# Mutating a minibinder against ribosomal RNA large subunit methyltransferase H

The target was ribosomal RNA large subunit methyltransferase H from Bacteroidota.

Target sequence: MKIHVLMAGKHDSVCTENSVKEYEKRIKHYIPFCLDIIPASKEQNILQYKEKEGIRMLSKLNKSDFLILLDERGDEYTSVQMAGYIQKLQNQNKANIFFVIGGAHGFSEEVYQRADARISLSKLTFPHQLARVIFMEQLYRVFTILKGEKYHH

Starting minibinder sequence: MTASEALEQMMDEILEEYRKKGIDELREAVDRIARRLLYQVMKEEYREKHPELSEEEVEKRLKEEYAKERDGLYHYFKMWIKEVREEEQ

Predicted structure:
């Protein structure tokens, strides 16, 4: 199984970029992993912006790939619950799992229609740049759980 | 300090506070610790992005943004602490 993280738009700061890279390095010790930045659209119309961004996101996927959106309206998962969810997908022989963190305007309708699942870090709104760091930390924590390591004990 | 360093330090300090004072004091601990660690990271990033603004203007603009971040982190840490409690049972 390979884990993919897609992030819409460049990081706002070097501080955020370095933090995301640090967690990427840690996760790569556990599982095949890649992270891609989807370029921001230049469209001024919000609907066209979201549609173009969505086309770029979906171009990274094959039909059989499992797509999970990071969305505030998604299901809240504890680290243990997310670890169990990923293990379930592995047992179902899912070869590629994509996590997508959306851009400033959210996801297009086509992206929502394609998505296999939606998860949330919190019911409260996070600023999207700190959300990147928190998501990467939580994903790292999930793999420490799956390998029987104690991250927080 | 990077954002990941601040996050991990907050996790360590909040867990220590929880073990000393329990769940009922968690909000106060998160508010205090986030003001010291998260707010400073956000302020530094905001100043880098907007070098033309005075310190006073940065503080004014950050006020609402920080409150949203802190409240989101409180919810996140509350769920995480609940998970720790269940594992210790």
């Amino acid at each position: 199984m390979k884990i993919h993280v897609l992030m819409a738009g460049k990081h706002d700061s070097v501080c955020t970029e370095n933090s995301v890279k640090e967690y990427e390095k840690r996760i790569k010790h556990y599982i095949p992993f890649c992270l891609d930045i989807i370029p921001a659209s230049k469209e001024q119309n919000i609907l066209q912006y979201k549609e173009k961004e969505g086309i770029r996101m979906l171009s990274k996927l094959n039909k059989s790939d499992f797509l999970i959106l990071l969305d505030e309206r998604g299901d809240e998962y504890t680290s243990v619950q997310m670890a169990g969810y990923i293990q379930k997908l592995q047992n179902q022989n899912k070869a590629n799992i994509f996590f997508v963190i959306g851009g400033a305007h959210g996801f297009s309708e086509e992206v929502y229609q394609r998505a296999d699942a939606r998860i949330s870090l919190s019911k409260l709104t996070f600023p999207h740049q700190l959300a990147r760091v928190i998501f990467m930390e939580q994903l790292y924590r999930v793999f420490t759980i799956l390998k029987g390591e104690k991250y927080h004990h | 300090m990077t954002a990941s360093e601040a996050l991990e330090q907050m996790m360590d300090e909040i867990l220590e506070e929880y073990r000393k004072k329990g769940i009922d004091e968690l909000r106060e601990a998160v508010d205090r610790i986030a003001r010291r660690l998260l707010y400073q990271v956000m302020k530094e990033e905001y100043r880098e992005k907007h070098p033309e603004l005075s310190e006073e203007e940065v503080e004014k603009r950050l006020k609402e943004e920080y409150a949203k971040e802190r409240d989101g982190l409180y919810h996140y840490f509350k769920m995480w602490i609940k998970e720790v409690r269940e594992e210790e049972q």

All structures were computer models, and the effects on binding were predicted from them rather than measured.

## Variant 1

Changing binder L to Q at position 73 and Y to M at position 76, both in helix 3, was predicted to impair binding. Neither this variant nor the starting binder could be placed reliably on the target, so contacts offered no explanation. The starting sequence remained the working design.

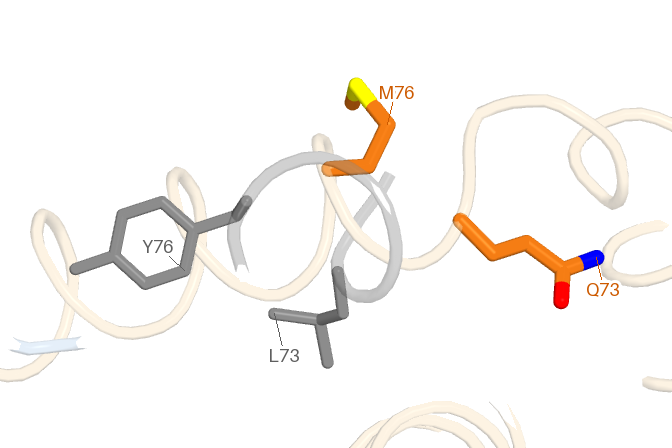
L to Q at position 73 and Y to M at position 76, with the old binder overlaid on the new pose, old side chains gray and new ones orange; target residues, otherwise blue, are too distant to appear. The close-ups each come from a single predicted structure, whose polar contacts are dashed; the discussion ignores those that don't recur across predictions.

## Variant 2

The predicted effect of E to M at position 69 with E to D at position 83 was positive. The binder now had a credible placement, with both helix 3 residues at the interface. M69 lay against target P127 and L130, a nonpolar patch that plausibly suited methionine better than glutamate. D83 hydrogen-bonded to target T78 and S79 and to the backbone of S79 and V80. Both mutations were kept, their individual contributions unresolved.

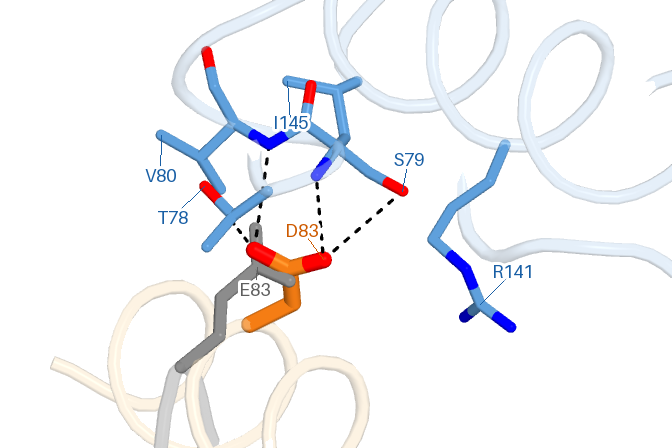
E to D at position 83, with target T78, S79, V80 and R141.

## Variant 3

In helix 2, E to R at position 45 was predicted to impair binding severely and was discarded. E45 had rested against target S13 and C15, whereas the arginine variant had no dependable placement. The reversed charge or longer side chain may have been responsible.

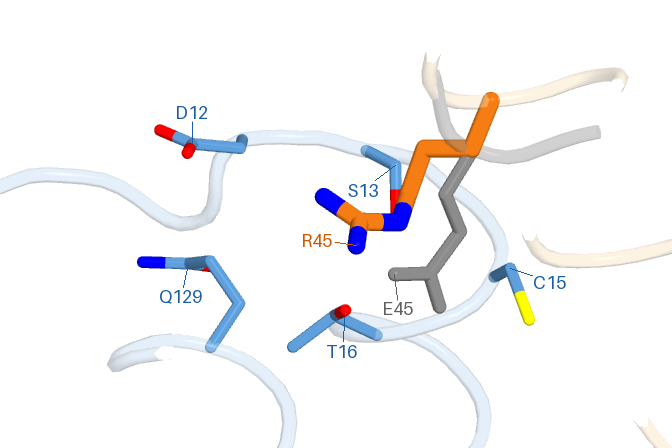
E to R at position 45, overlaid on the earlier pose near target D12, S13, C15 and T16.

## Variant 4

A to F at position 3, in helix 1, had a strongly positive predicted effect. Alanine had touched target V133 and formed a backbone hydrogen bond to target S19. Phenylalanine preserved both interactions and also reached target C15 and L130, apparently filling hydrophobic space that a methyl group left empty. Elsewhere, binder E65 gained packing against target P127, while binder E45 and D83 lost packing against target C15 and T78, respectively. F3 joined the working design.

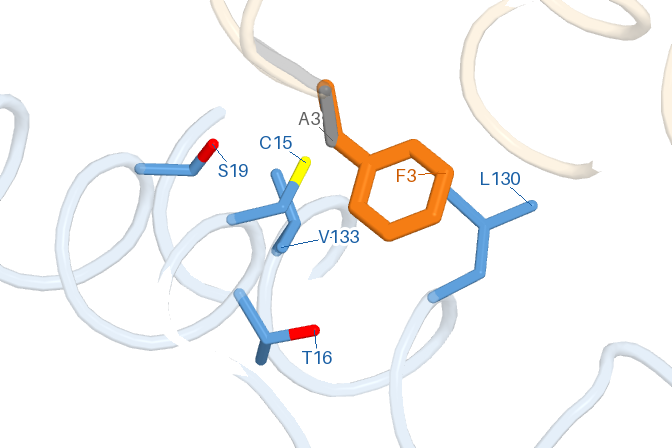
A to F at position 3, among target C15, S19, L130 and V133.

## Variant 5

For E to S at position 25, in a binder loop, the predicted effect was strongly negative. Neither residue touched the target consistently. Binder F3 lost contact with target L130 and binder L7 gained contact with target E137, but the link to the loop was unclear. E25 was retained.

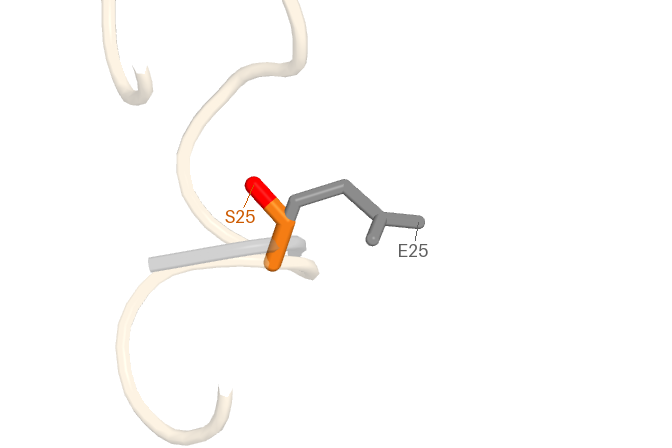
E to S at position 25, with no target residue near enough to show.

## Variant 6

Together, D to E at position 12 and M to I at position 69 were predicted to impair binding. In helix 1, binder D12 had hydrogen-bonded to target H153, while the longer glutamate found no lasting partner. M69 had spanned target F126, P127 and L130, but the shorter, branched isoleucine reached only P127. Either loss could have mattered, and neither mutation was kept.

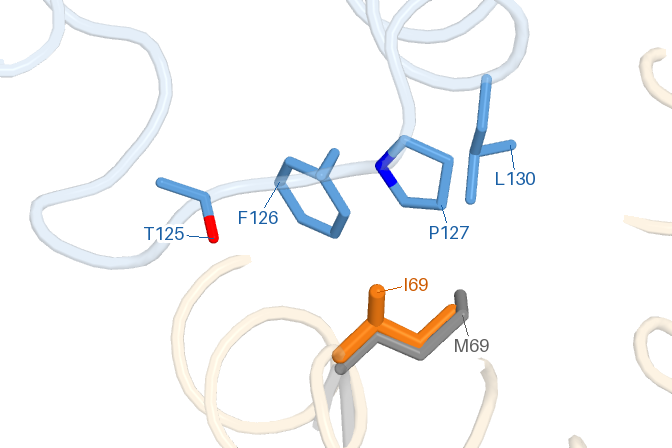
M to I at position 69, beside target F126, P127 and L130.

## Variant 7

H to N at position 75 and D to Q at position 83 had a large negative predicted effect. Binder H75 had hydrogen-bonded to target E76; N75 instead met target L124 and the T125 backbone. D83 had engaged target S79 and V80 and formed a salt bridge with R141, whereas neutral Q83 only rested on target T78. Losing the charge pair may have contributed, but the whole binder also shifted, obscuring each mutation's role. The working design was unchanged.

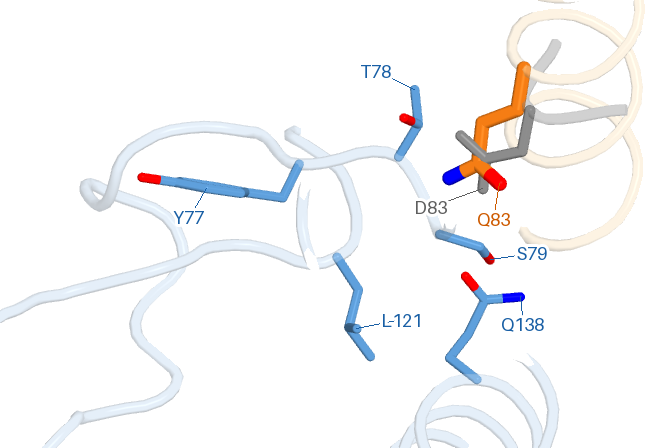
D to Q at position 83, with the old binder overlaid on the new pose near target Y77, T78 and S79.

## Variant 8

Combining M to E at position 79 with E to M at position 87 was predicted to improve binding. M79 had lain against target E76 and T78, while E79 only grazed T78 and R141. Near the end of helix 3, E87 had made little contact, but M87 settled against target I145 and Y151, whose nonpolar surfaces suit methionine.

Binder W80 and V84 also gained packing against target Y151, as did binder Y76 against target E137, while binder H75 parted from target E76. This redistribution along the helix probably underlay the gain, although neither mutation alone could be credited. Both were carried forward.

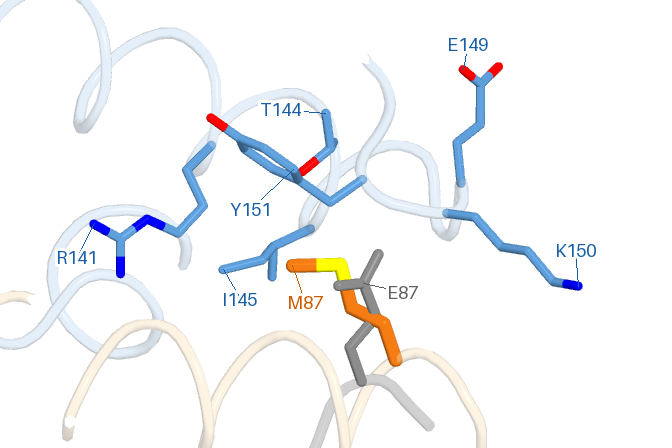
E to M at position 87, near target T144, I145, E149 and Y151.

## Variant 9

The predicted effect of L to Q at position 7 and E to N at position 8 was strongly negative. L7 had only brushed target V133 and I134, but E8 had formed a hydrogen bond to target Y23 and a salt bridge with R26. The variant could not be positioned with confidence. Removing the charge, or introducing an amide beside nonpolar residues, could have explained this. The pair was dropped.

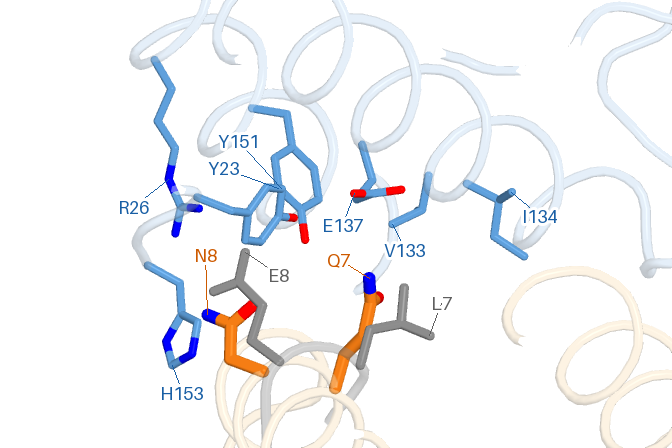
L to Q at position 7 and E to N at position 8, overlaid on the earlier pose near target Y23, R26, V133 and I134.

## Variant 10

F to M at position 3, paired with L to W at position 73, was predicted to impair binding greatly. M3 still touched target L130 and V133 but no longer reached C15. L73 had contacted target F126, and W73 added L130 and I134. Meanwhile, binder L38, E65 and V84 lost packing against target L130, P127 and Y151, respectively. The missing ring at position 3 or the extra bulk at 73 may have disturbed the fit. Neither mutation was adopted.

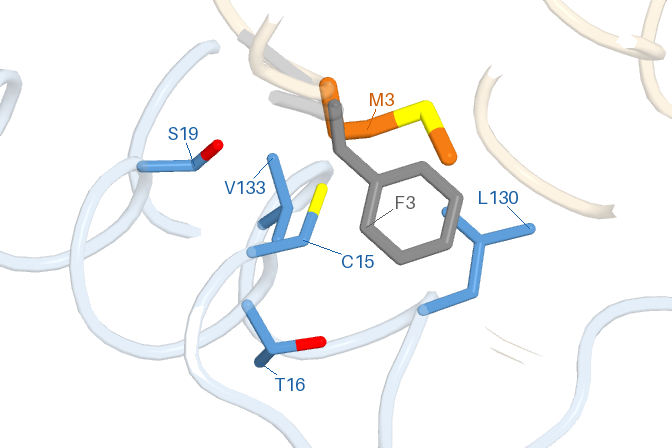
F to M at position 3, among target C15, S19, L130 and V133.

## Variant 11

M to K at position 87 had a strongly negative predicted effect. Methionine's packing against target I145 and Y151 gave way to a glancing contact with E149. Binder M69, Y76 and W80 also lost packing against target F126, E137 and Y151, respectively. Like the earlier glutamate, lysine scarcely engaged this site, suggesting a preference for a nonpolar side chain over either charge. M87 stayed.

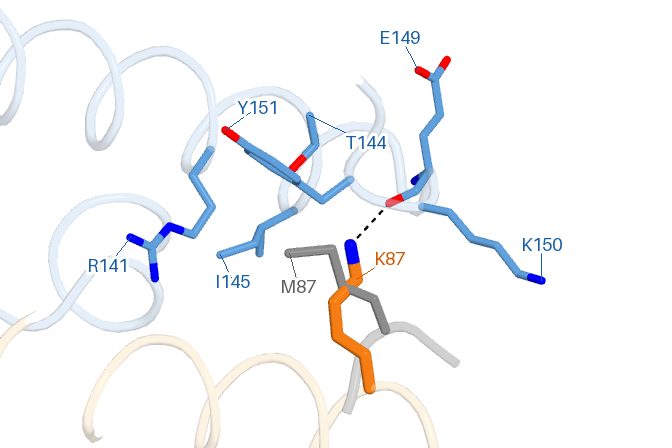
M to K at position 87, near target I145, E149 and Y151.

## Variant 12

Changing M to F at position 11, in helix 1, was predicted to impair binding substantially. Methionine had touched target E137 and Y151, but phenylalanine retained only E137. Binder K49 also lost packing against target D12, as did binder Y76 against target E137. A rigid ring probably fitted this space less well than a flexible chain. The working design kept M11.

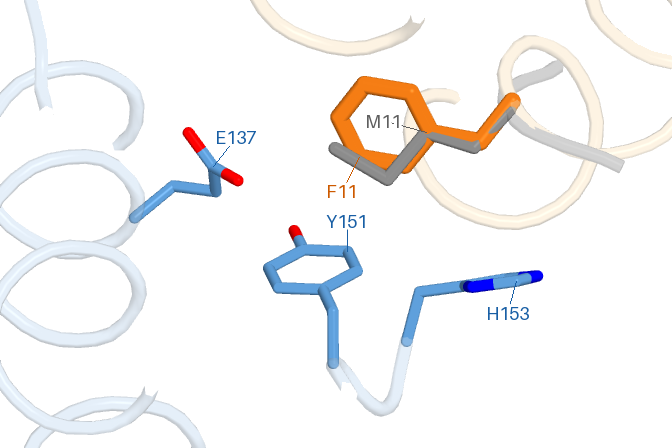
M to F at position 11, with target E137, Y151 and H153.

## Variant 13

For D to G at position 12 with D to E at position 71, the predicted effect was roughly neutral. Glycine gave up the hydrogen bond to target H153, while E71 reached target L124 where D71 had lacked a stable contact. The changes may have offset each other, or each may have mattered little. Neither was carried forward.

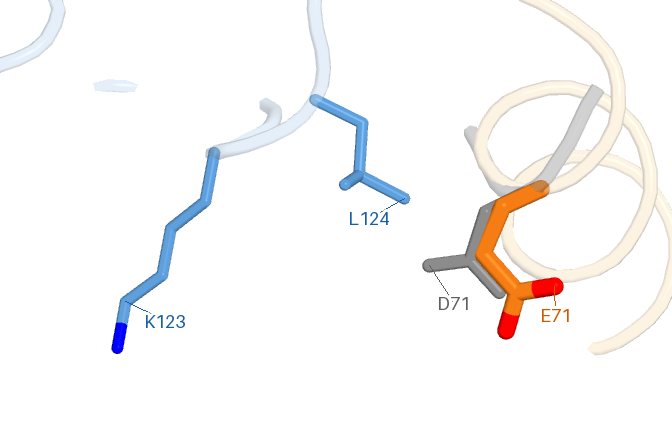
D to E at position 71, beside target K123 and L124.

## Variant 14

E to L at position 79 was predicted to impair binding. Where glutamate had made only slight contact, leucine lay against target E76 and T78, as methionine once had, and binder H75 rejoined target E76. However, binder Y76 lost packing against target E137 and Q138, and binder M69 against target F126. Closer contact at position 79 appeared to cost more useful packing along helix 3, so that a locally better fit brought no overall benefit. E79 remained.

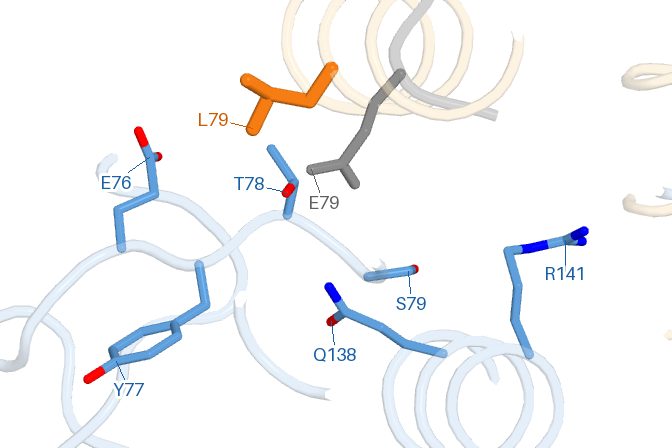
E to L at position 79, near target E76, T78, Q138 and R141.

## Variant 15

L to V at position 7 and Y to W at position 76 produced a large negative predicted effect, leaving no reliable placement. L7 had made marginal contacts, whereas Y76 had nestled against target I134, E137 and Q138 and hydrogen-bonded to E137. Tryptophan, larger and lacking the hydroxyl, may not have fitted, though a role for valine could not be excluded. Both were discarded.

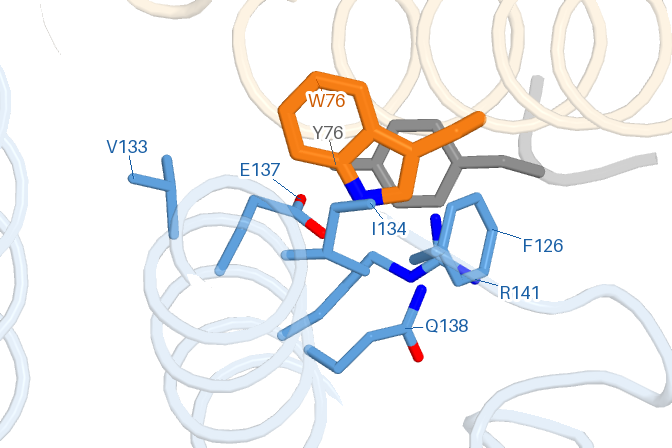
Y to W at position 76, overlaid on the earlier pose near target I134, E137 and Q138.

## Variant 16

D to E at position 83 was predicted to impair binding sharply. Aspartate had packed against target R141 and formed a salt bridge with it. Glutamate kept the bridge, hydrogen-bonded to target S79 and touched V80. Yet binder V84 lost contact with target Y151, and binder M87 with target I145. The extra methylene may have displaced the helix end from that hydrophobic patch. D83 was retained.

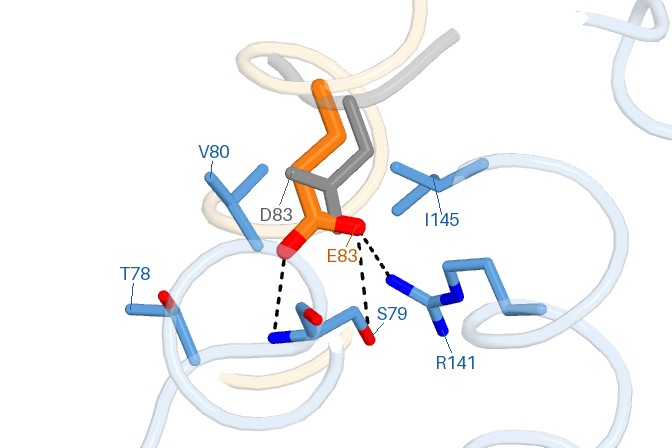
D to E at position 83, with target S79, V80, R141 and I145.

## The final design and what the target favored

The best design was variant 8, predicted to bind far better than the start, with a confidently modelled interface. It carried A to F at position 3, E to M at position 69, M to E at position 79, E to D at position 83 and E to M at position 87.

Final sequence: MTFSEALEQMMDEILEEYRKKGIDELREAVDRIARRLLYQVMKEEYREKHPELSEEEVEKRLKEEYAKMRDGLYHYFKEWIKDVREMEQ

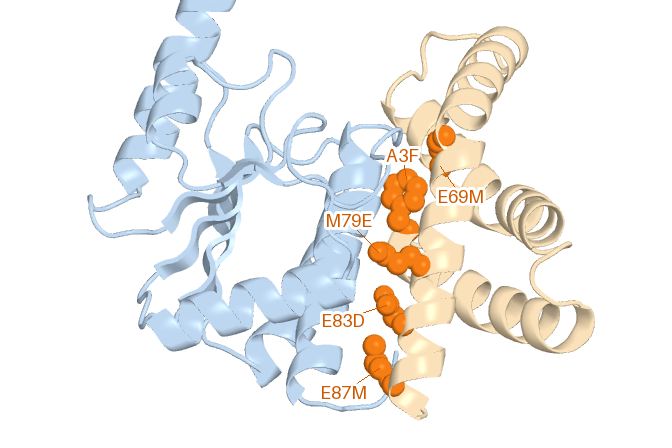
The final complex, with the target pale blue, the binder pale orange and side chains that differ from the start as orange spheres.

The predictions favored covering two hydrophobic areas. One took an aromatic binder F3 against target C15, L130 and V133, with binder L38, M69 and L73 around target F126, P127 and L130. The other, around target I145 and Y151, took flexible methionines at binder positions 11 and 87, supported by W80 and V84.

The favored polar contacts paired binder E8 with target Y23 and R26, binder E45 with target S13 and T16, binder K49 with target D12, and binder Y76 with target E137. Opposite target R141, the short acidic D83 fared best.

The predictions argued against a charge at binder position 87, arginine at 45, phenylalanine at 11, serine at 25, leucine at 79 and a longer side chain at 83. Tryptophan at 73 or 76 also fared poorly, though each was tried only alongside another mutation. Added local contacts were generally disfavored when packing elsewhere along helix 3 was the price.